Reshaping a minibinder for a bacterial selenium-binding protein

The starting design is a 65-residue minibinder that lays its β-strands across a largely hydrophobic face of a bacterial selenium-binding protein.

Target sequence, possibly a single domain: MAHACCGPGYASPEVAMKAEREKILYTIALYTGTGIEEPDYLATIDVDPDSSTYSQVIHRLPMPYIGDELHHFGWNTCSSCHNDTSKSRRFLVIPGIRSSRIYIVDTADAKAPEIHKVIEPEEIREKTNLTAPHTVHCLADGHVMVSMLGDREGNGPGGFLLLDENFDIAGSYLLQIDCDTENGGLRINENFYVDFGQEPAGPSRAHEMRYPGGDSTSDIWV

Starting binder: SPFDDEDFFIFIMENDFKSDGRDYYLEAKVYEKDNKIYIKVTVTDEEGKETIYYLIDGKLVGKES

Predicted structure:
């Protein structure tokens, strides 16, 4: 289990140095793209130097589908949540870039993680017009931000998906570039939208906002 | 400003895409400070010309080209 004694991070360097050494490492193993018709899996590796299984894969969690192409994954919470025991590094958020499926994996049993939730690509597309999840990062308020490389048709530039602390879709940013030859522009669809469109003569300004933000990091291993 | 301070950087999105038959490269650097999300979006065209968009909580607050 990759966690500190005081919640999802360390309060100080001194506290961090006293924390129990990490004994588990998680990594992704891919079959997608190899020609082998097997699901990608999450590998659990024993990194306890005193263990008889040190540096060996001790558990494999295959995904229930083939062809996801699992990608960058991260914890549901970040180090900015020091001393908040209600937010713990328990769940891994694992995107499948090719399938657009997102897996939530519960590591309560650190040596035998299991699937907690599957966010289906149809729901993501319908609610956000986004596909191809790529990189994951936790936010200080307990949300998780996921970069998305495509719109519902797979075309860039893409945007960002927001998940709440229960891993329900909480919001999105769809980036659109109106790159016609006369005026280029950036638009953000869904909740925060500024359309440059055909800009007549120069830069435009936005001057107000409201957002539930915070600080975040993603830690997967030692 | 968080856009100039990598201590607030949390992650990056990079993407190649086509629009109107032209190739573009997008880089979106994401920063988090004081419950706000800052995104610096750099779009590079085929000639290497960069346009930079500055977003705070999803709202455009500046643009450079």
């Amino acid at each position: 289990m990759a966690h500190a004694c005081c919640g999802p991070g360390y309060a100080s360097p001194e506290v961090a140095m006293k924390a129990e050494r990490e004994k588990i490492l998680y990594t992704i193993a891919l079959y997608t793209g190899t020609g082998i018709e097997e699901p990608d899996y999450l590998a659990t590796i024993d990194v306890d130097p005193d263990s008889s299984t040190y540096s060996q894969v001790i558990h494999r969690l295959p995904m229930p589908y083939i062809g996801d192409e699992l990608h960058h994954f991260g914890w549901n919470t970040c180090s900015s949540c020091h001393n908040d025991t209600s937010k713990s590094r328990r769940f891994l958020v694992i995107p499948g870039i090719r399938s657009s499926r997102i897996y939530i994996v519960d590591t309560a049993d650190a040596k035998a993680p299991e699937i907690h939730k599957v966010i289906e690509p149809e729901e993501i597309r319908e609610k956000t017009n986004l596909t191809a999840p790529h990189t994951v990062h936790c936010l200080a308020d307990g949300h998780v931000m996921v970069s998305m490389l495509g719109d519902r048709e797979g075309n860039g530039p893409g945007g960002f998906l927001l998940l709440d602390e229960n891993f329900d879709i909480a919001g999105s940013y769809l980036l659109q570039i109106d790159c016609d030859t006369e005026n280029g522009g950036l638009r953000i669809n869904e909740n925060f939208y500024v359309d440059f469109g055909q800009e007549p003569a120069g830069p435009s300004r936005a001057h107000e906002m409201r957002y539930p933000g915070g600080d975040s990091t993603s830690d997967i291993w030692v | 400003s968080p856009f100039d301070d990598e201590d607030f950087f949390i992650f990056i999105m990079e993407n190649d895409f086509k629009s109107d038959g032209r190739d573009y490269y997008l880089e979106a650097k994401v920063y988090e400070k004081d419950n706000k999300i800052y995104i610096k979006v750099t779009v590079t065209d085929e000639e290497g010309k960069e346009t930079i968009y500055y977003l705070i909580d999803g709202k455009l607050v500046g643009k450079e080209s």

The binder's first strand runs past target H137, S147 and P157, its middle strands cover target M145 and F160, and its fourth reaches target L186 and I188. All structures and changes in binding described here are a computer model's predictions, not measurements. Each mutant is built on, and compared with, the current best design, called the template. Swaps are always in the binder, and residues numbered above 65 belong to the target.

What does E32T + D57W do? E32 lies against target L139 and hydrogen-bonds to the backbone of A140, while loop residue D57 only grazes Y173. Predicted affinity decreases sharply. W57 finds target Y193 and T32 keeps L139, but the hydrogen bond is gone and the binder moves. Losing that bond may matter, though either swap could be responsible.

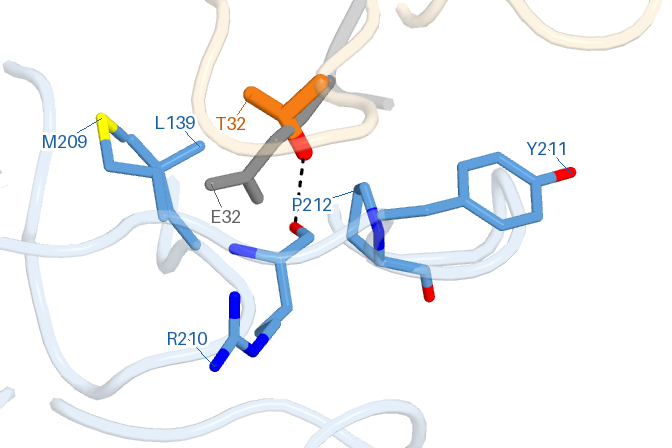
E32T near target L139 and Y211, with the old binder overlaid on the new pose, the old side chain gray, the new one orange and target residues blue. Dashes in these pictures mark polar contacts in a single prediction; the description keeps to bonds found in a majority of the models.

How does M13L + D20E fare? M13, in the first strand, touches target S147, L149, G158, G159 and F160; loop residue D20 has no lasting partner. The modelled interaction gets stronger, and this mutant becomes the template. As the binder resettles, L13 keeps S147, G159 and F160, E20 reaches C179, and binder N15 comes against P157. A more compact leucine or a longer acid could each help, and this pair alone cannot separate them.

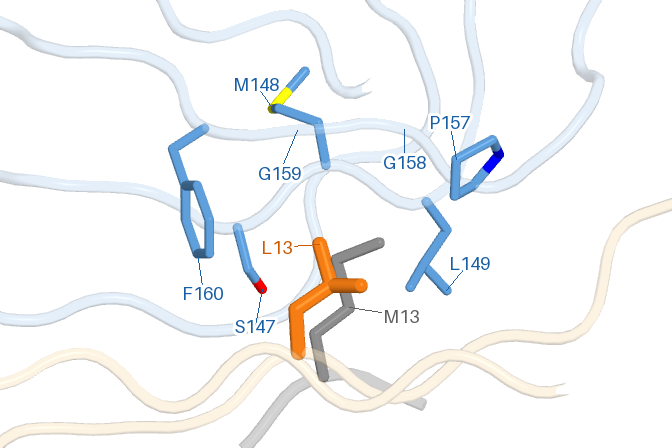
M13L beside target S147, L149, G159 and F160.

What about L13V, at the leucine resting on target S147, G159 and F160? The modelled interface deteriorates badly. V13 loses G159, the binder repositions, and its N15 slips off P157. Valine suits strands, but it is probably too short to fill this space.

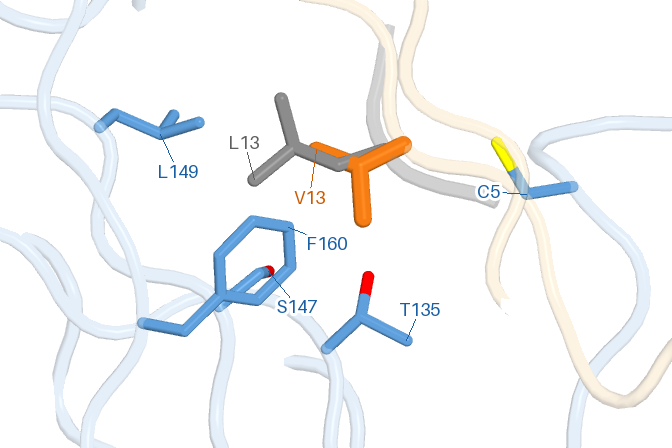
L13V among target S147, L149 and F160, with the old binder superimposed on the new pose.

How does Y53F change things? In the template, this fourth-strand tyrosine touches target I188 and hydrogen-bonds to the backbone of L186. Predicted affinity increases, and F53 is carried forward. The ring now lies against target I177, L186, R187 and I188. Without a hydroxyl to satisfy, it seems free to settle into this mostly greasy patch.

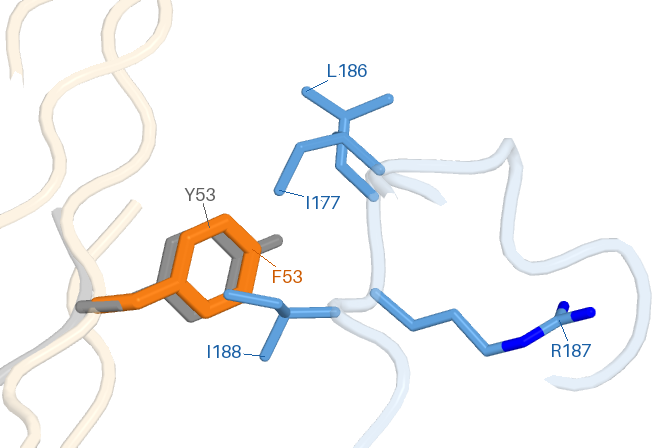
Y53F with target I177, L186, R187 and I188.

What happens with F9L? F9 sits in a loop just before the first strand and has no consistent contact with the target. The modelled interaction gets much weaker, and the binder can no longer be placed reliably. Contacts do not explain this; the ring may support the binder's own structure.

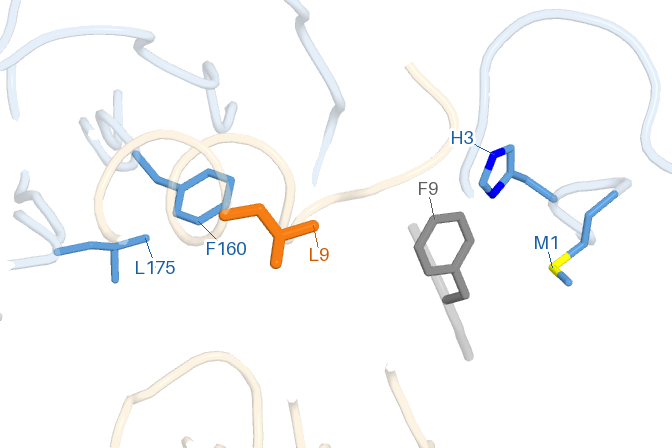
F9L with target M1, H3, F160 and L175, the mutant overlaid on the earlier design's pose.

Where does S19W + V43M lead? S19, in the first strand, brushes target I177, D178 and C179, and V43, in the third, rests on I177 and L186. Predicted affinity decreases. W19 covers all of serine's neighbors plus L186, but M43 loses L186 and binder F53 loses I177 as the complex rearranges. The larger side chains may compete for a patch already occupied, though neither is tested alone.

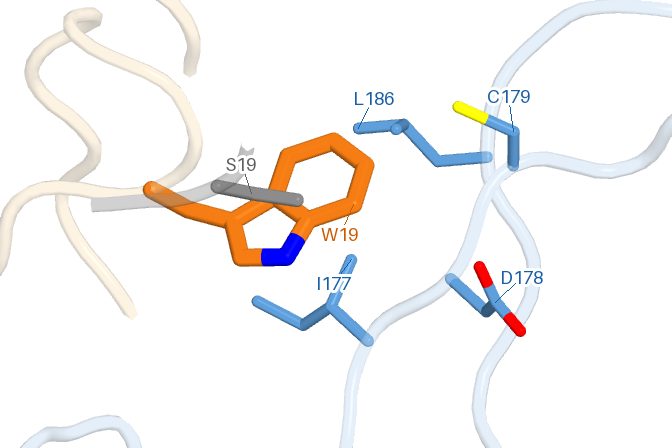
S19W next to target I177, D178, C179 and L186.

What is the effect of F11S + A28V? F11 spreads over target T135, V136, H137, M145, V146, S147 and F160, and second-strand A28 also meets F160. The modelled interface deteriorates severely. V28 still touches F160, but S11 holds nothing steadily and the binder sits differently. Removing a large ring from the heart of the interface is the likelier cause, although the extra bulk at 28 may contribute.

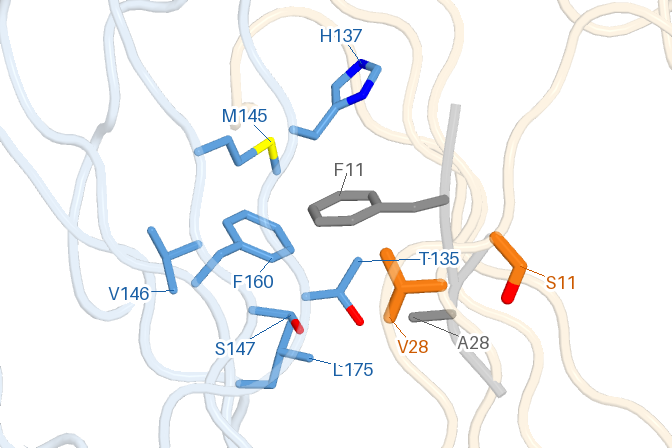
F11S + A28V with target T135, H137, M145, S147 and F160.

How does the target respond to E32K + I39V? E32 touches target L139 and bonds to the backbone of A140, close to the like-charged D141; third-strand I39 contacts F160 and Y173. The modelled interaction gets weaker. K32 forms a salt bridge with D141 but gives up glutamate's contacts, V39 no longer reaches F160, and the binder moves. The charge pair apparently fails to repay these losses, whose separate costs are unknown.

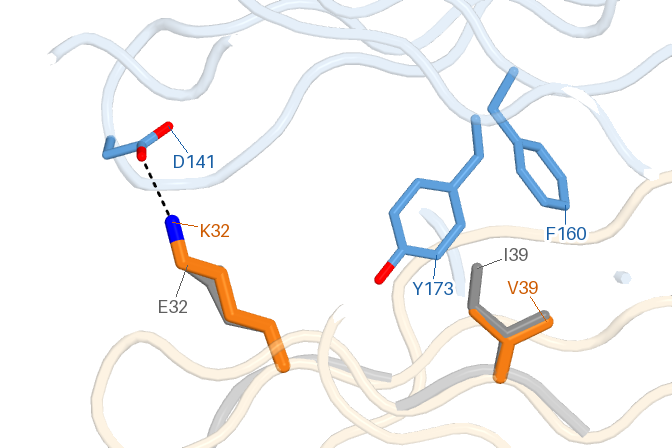
E32K + I39V near target D141, F160 and Y173, with the old binder overlaid on the new pose.

What follows from Y24I, where a second-strand tyrosine leans on target L186? There is a decrease in predicted affinity. I24 finds no regular partner, and binder T51 also parts from L186. The ring's longer reach probably matters at this edge.

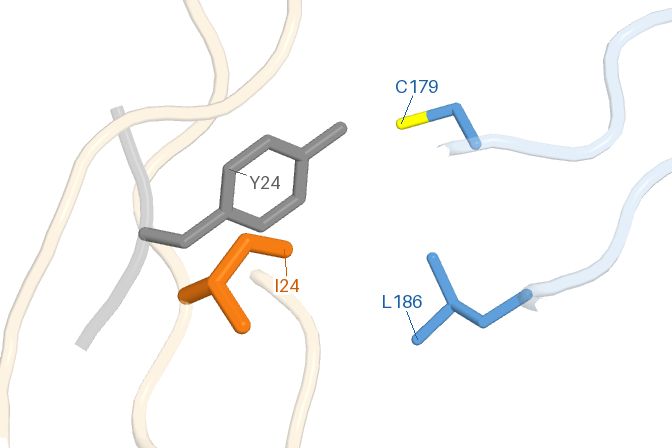
Y24I beside target C179 and L186.

What does F53W do to a position that already meets target I177, L186, R187 and I188? The modelled interface improves, so the template now carries W53. Tryptophan touches the same residues, and a few nearby binder contacts even drop away. The contact pattern alone does not explain the gain, but a broader ring plausibly covers the patch more fully.

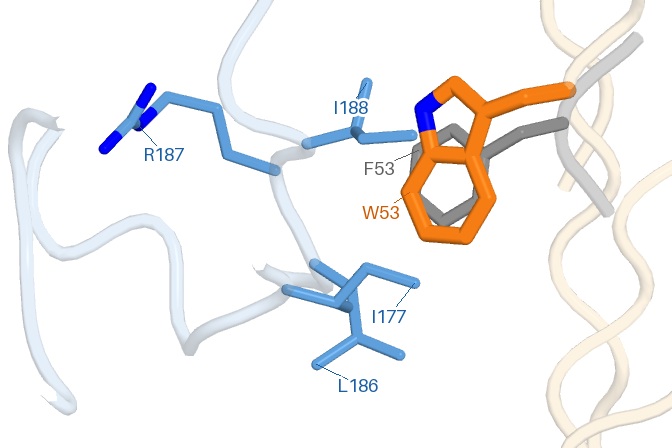
F53W against target I177, L186, R187 and I188.

How does L60M turn out? L60, in the fifth strand, lies against target E190 and F192. The modelled interaction gets weaker. M60 leaves both and merely skims I188, which suggests that branched leucine fits this target loop better than a flexible, unbranched chain.

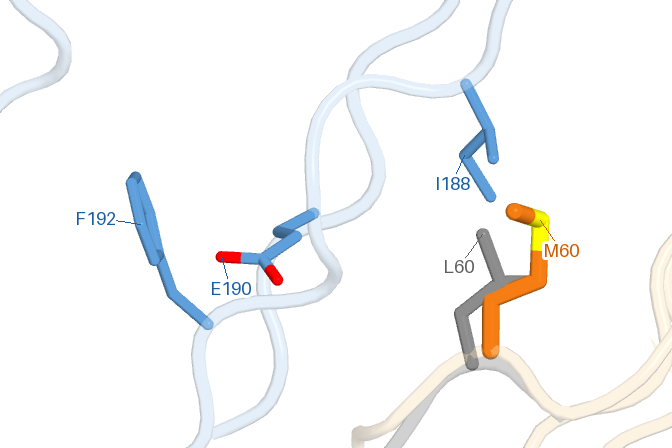
L60M near target I188, E190 and F192.

And L55K, replacing a fourth-strand leucine that touches target F192? Predicted affinity decreases. K55 lies along I188 and hydrogen-bonds to the backbone of N189, but it leaves F192, and binder L60 loses E190. An exposed hydrogen bond is probably a poor trade for nonpolar contact with an aromatic ring.

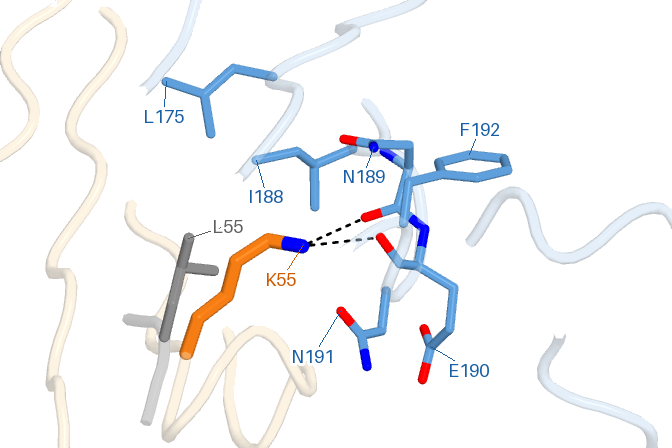
L55K with target I188, N189, E190 and F192.

What comes of W53V, at the tryptophan spanning target I177, L186, R187 and I188? The modelled interaction gets far weaker. V53 retains only L186, and the binder changes position, with its Y24 leaving L186 and its L55 leaving F192. Taken with tyrosine and phenylalanine, this suggests that the site rewards a broad, mostly nonpolar ring, and that being hydrophobic is not enough.

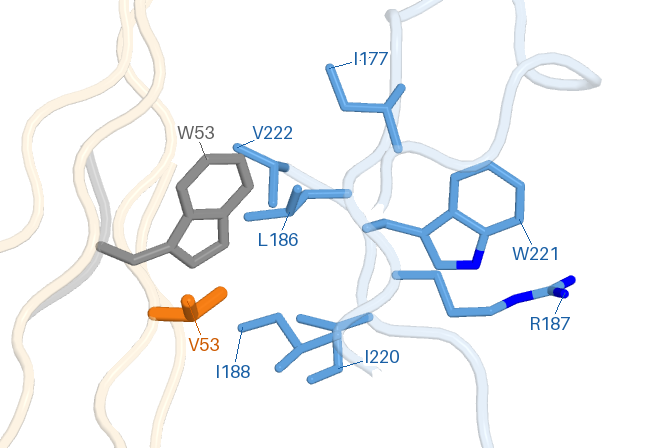
W53V beside target I177, L186, R187 and I188.

How does I10E behave? I10 rests its side chain on target H137 and also makes a backbone hydrogen bond to it. Predicted affinity decreases steeply. E10 hardly reaches H137, the bond disappears and the binder is displaced. Glutamate has the same backbone groups, so the likely explanation is that β-branched, nonpolar isoleucine holds the strand where that bond can form.

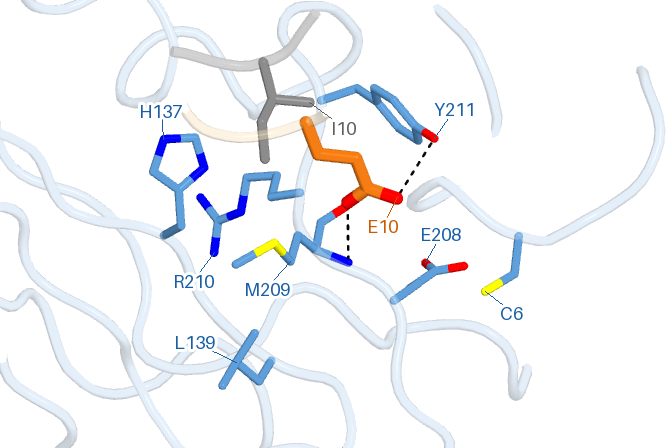
I10E with target H137, L139 and E208.

What does I39P bring? I39 sits within the third strand, against target F160 and Y173. The modelled interface deteriorates drastically, leaving no dependable placement for the binder. Proline lacks a backbone NH and fits poorly inside a sheet, so it probably disrupts the strand as well as removing isoleucine's contacts.

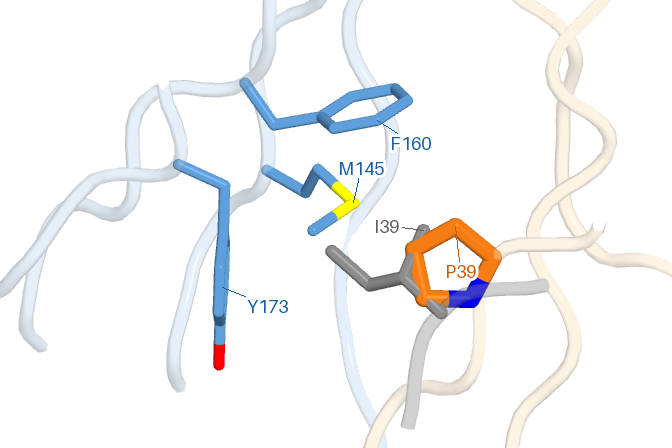
I39P near target M145, F160 and Y173.

What happens with L13M, which restores the starting residue where leucine touches target S147, G159 and F160? The modelled interaction gets weaker. M13 adds L149, but binder N15 loses P157 and binder E20 loses C179. This single swap supports a real role for leucine in the earlier pair. Both methionine and valine cost N15 that contact, so leucine's shape seems to seat the strand best.

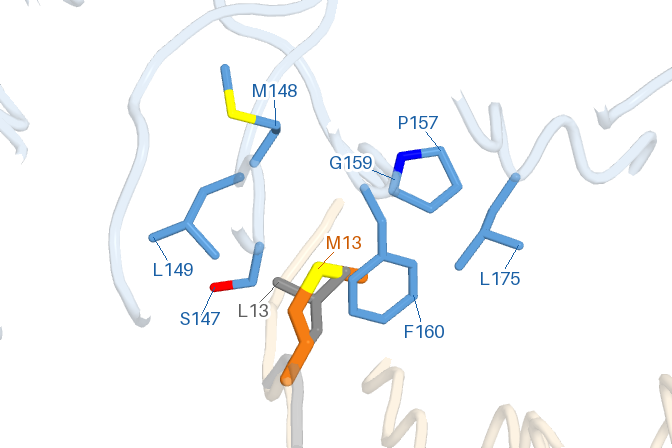
L13M among target S147, L149, P157, G159 and F160.

The best design overall carries M13L + D20E + Y53W. Its predicted affinity is far higher than that of the starting design, and its interface is modelled with confidence.

Final binder: SPFDDEDFFIFILENDFKSEGRDYYLEAKVYEKDNKIYIKVTVTDEEGKETIWYLIDGKLVGKES

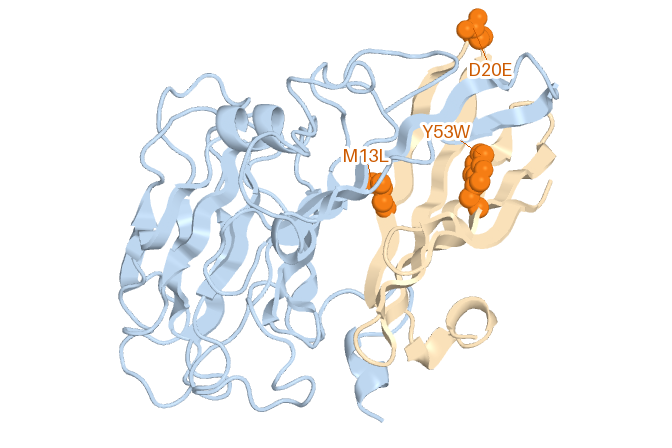
The whole final complex, with the target pale blue, the binder pale orange and the side chains that differ from the start as orange spheres.

The predictions favor a binder whose first strand lies snugly along the target. That means isoleucine at binder position 10 against target H137, leucine at 13 over S147, G159 and F160, and probably a large ring at 11 over M145 and F160. Toward target I177, L186 and I188, they favor broad aromatics, with tryptophan at 53 and tyrosine at 24. Leucines at 55 and 60 suit target F192. Glutamate at 32, bonded to target A140, and isoleucine at 39, against F160 and Y173, look worth keeping, though the evidence comes largely from paired swaps. The value of binder E20 by itself remains unknown.

The same predictions argue against small side chains at 13 or 53, charges at 10 or 55, proline in the third strand, and added bulk at 19 and 43 together. They also favor leaving binder F9 in place, even though it makes no steady contact with the target.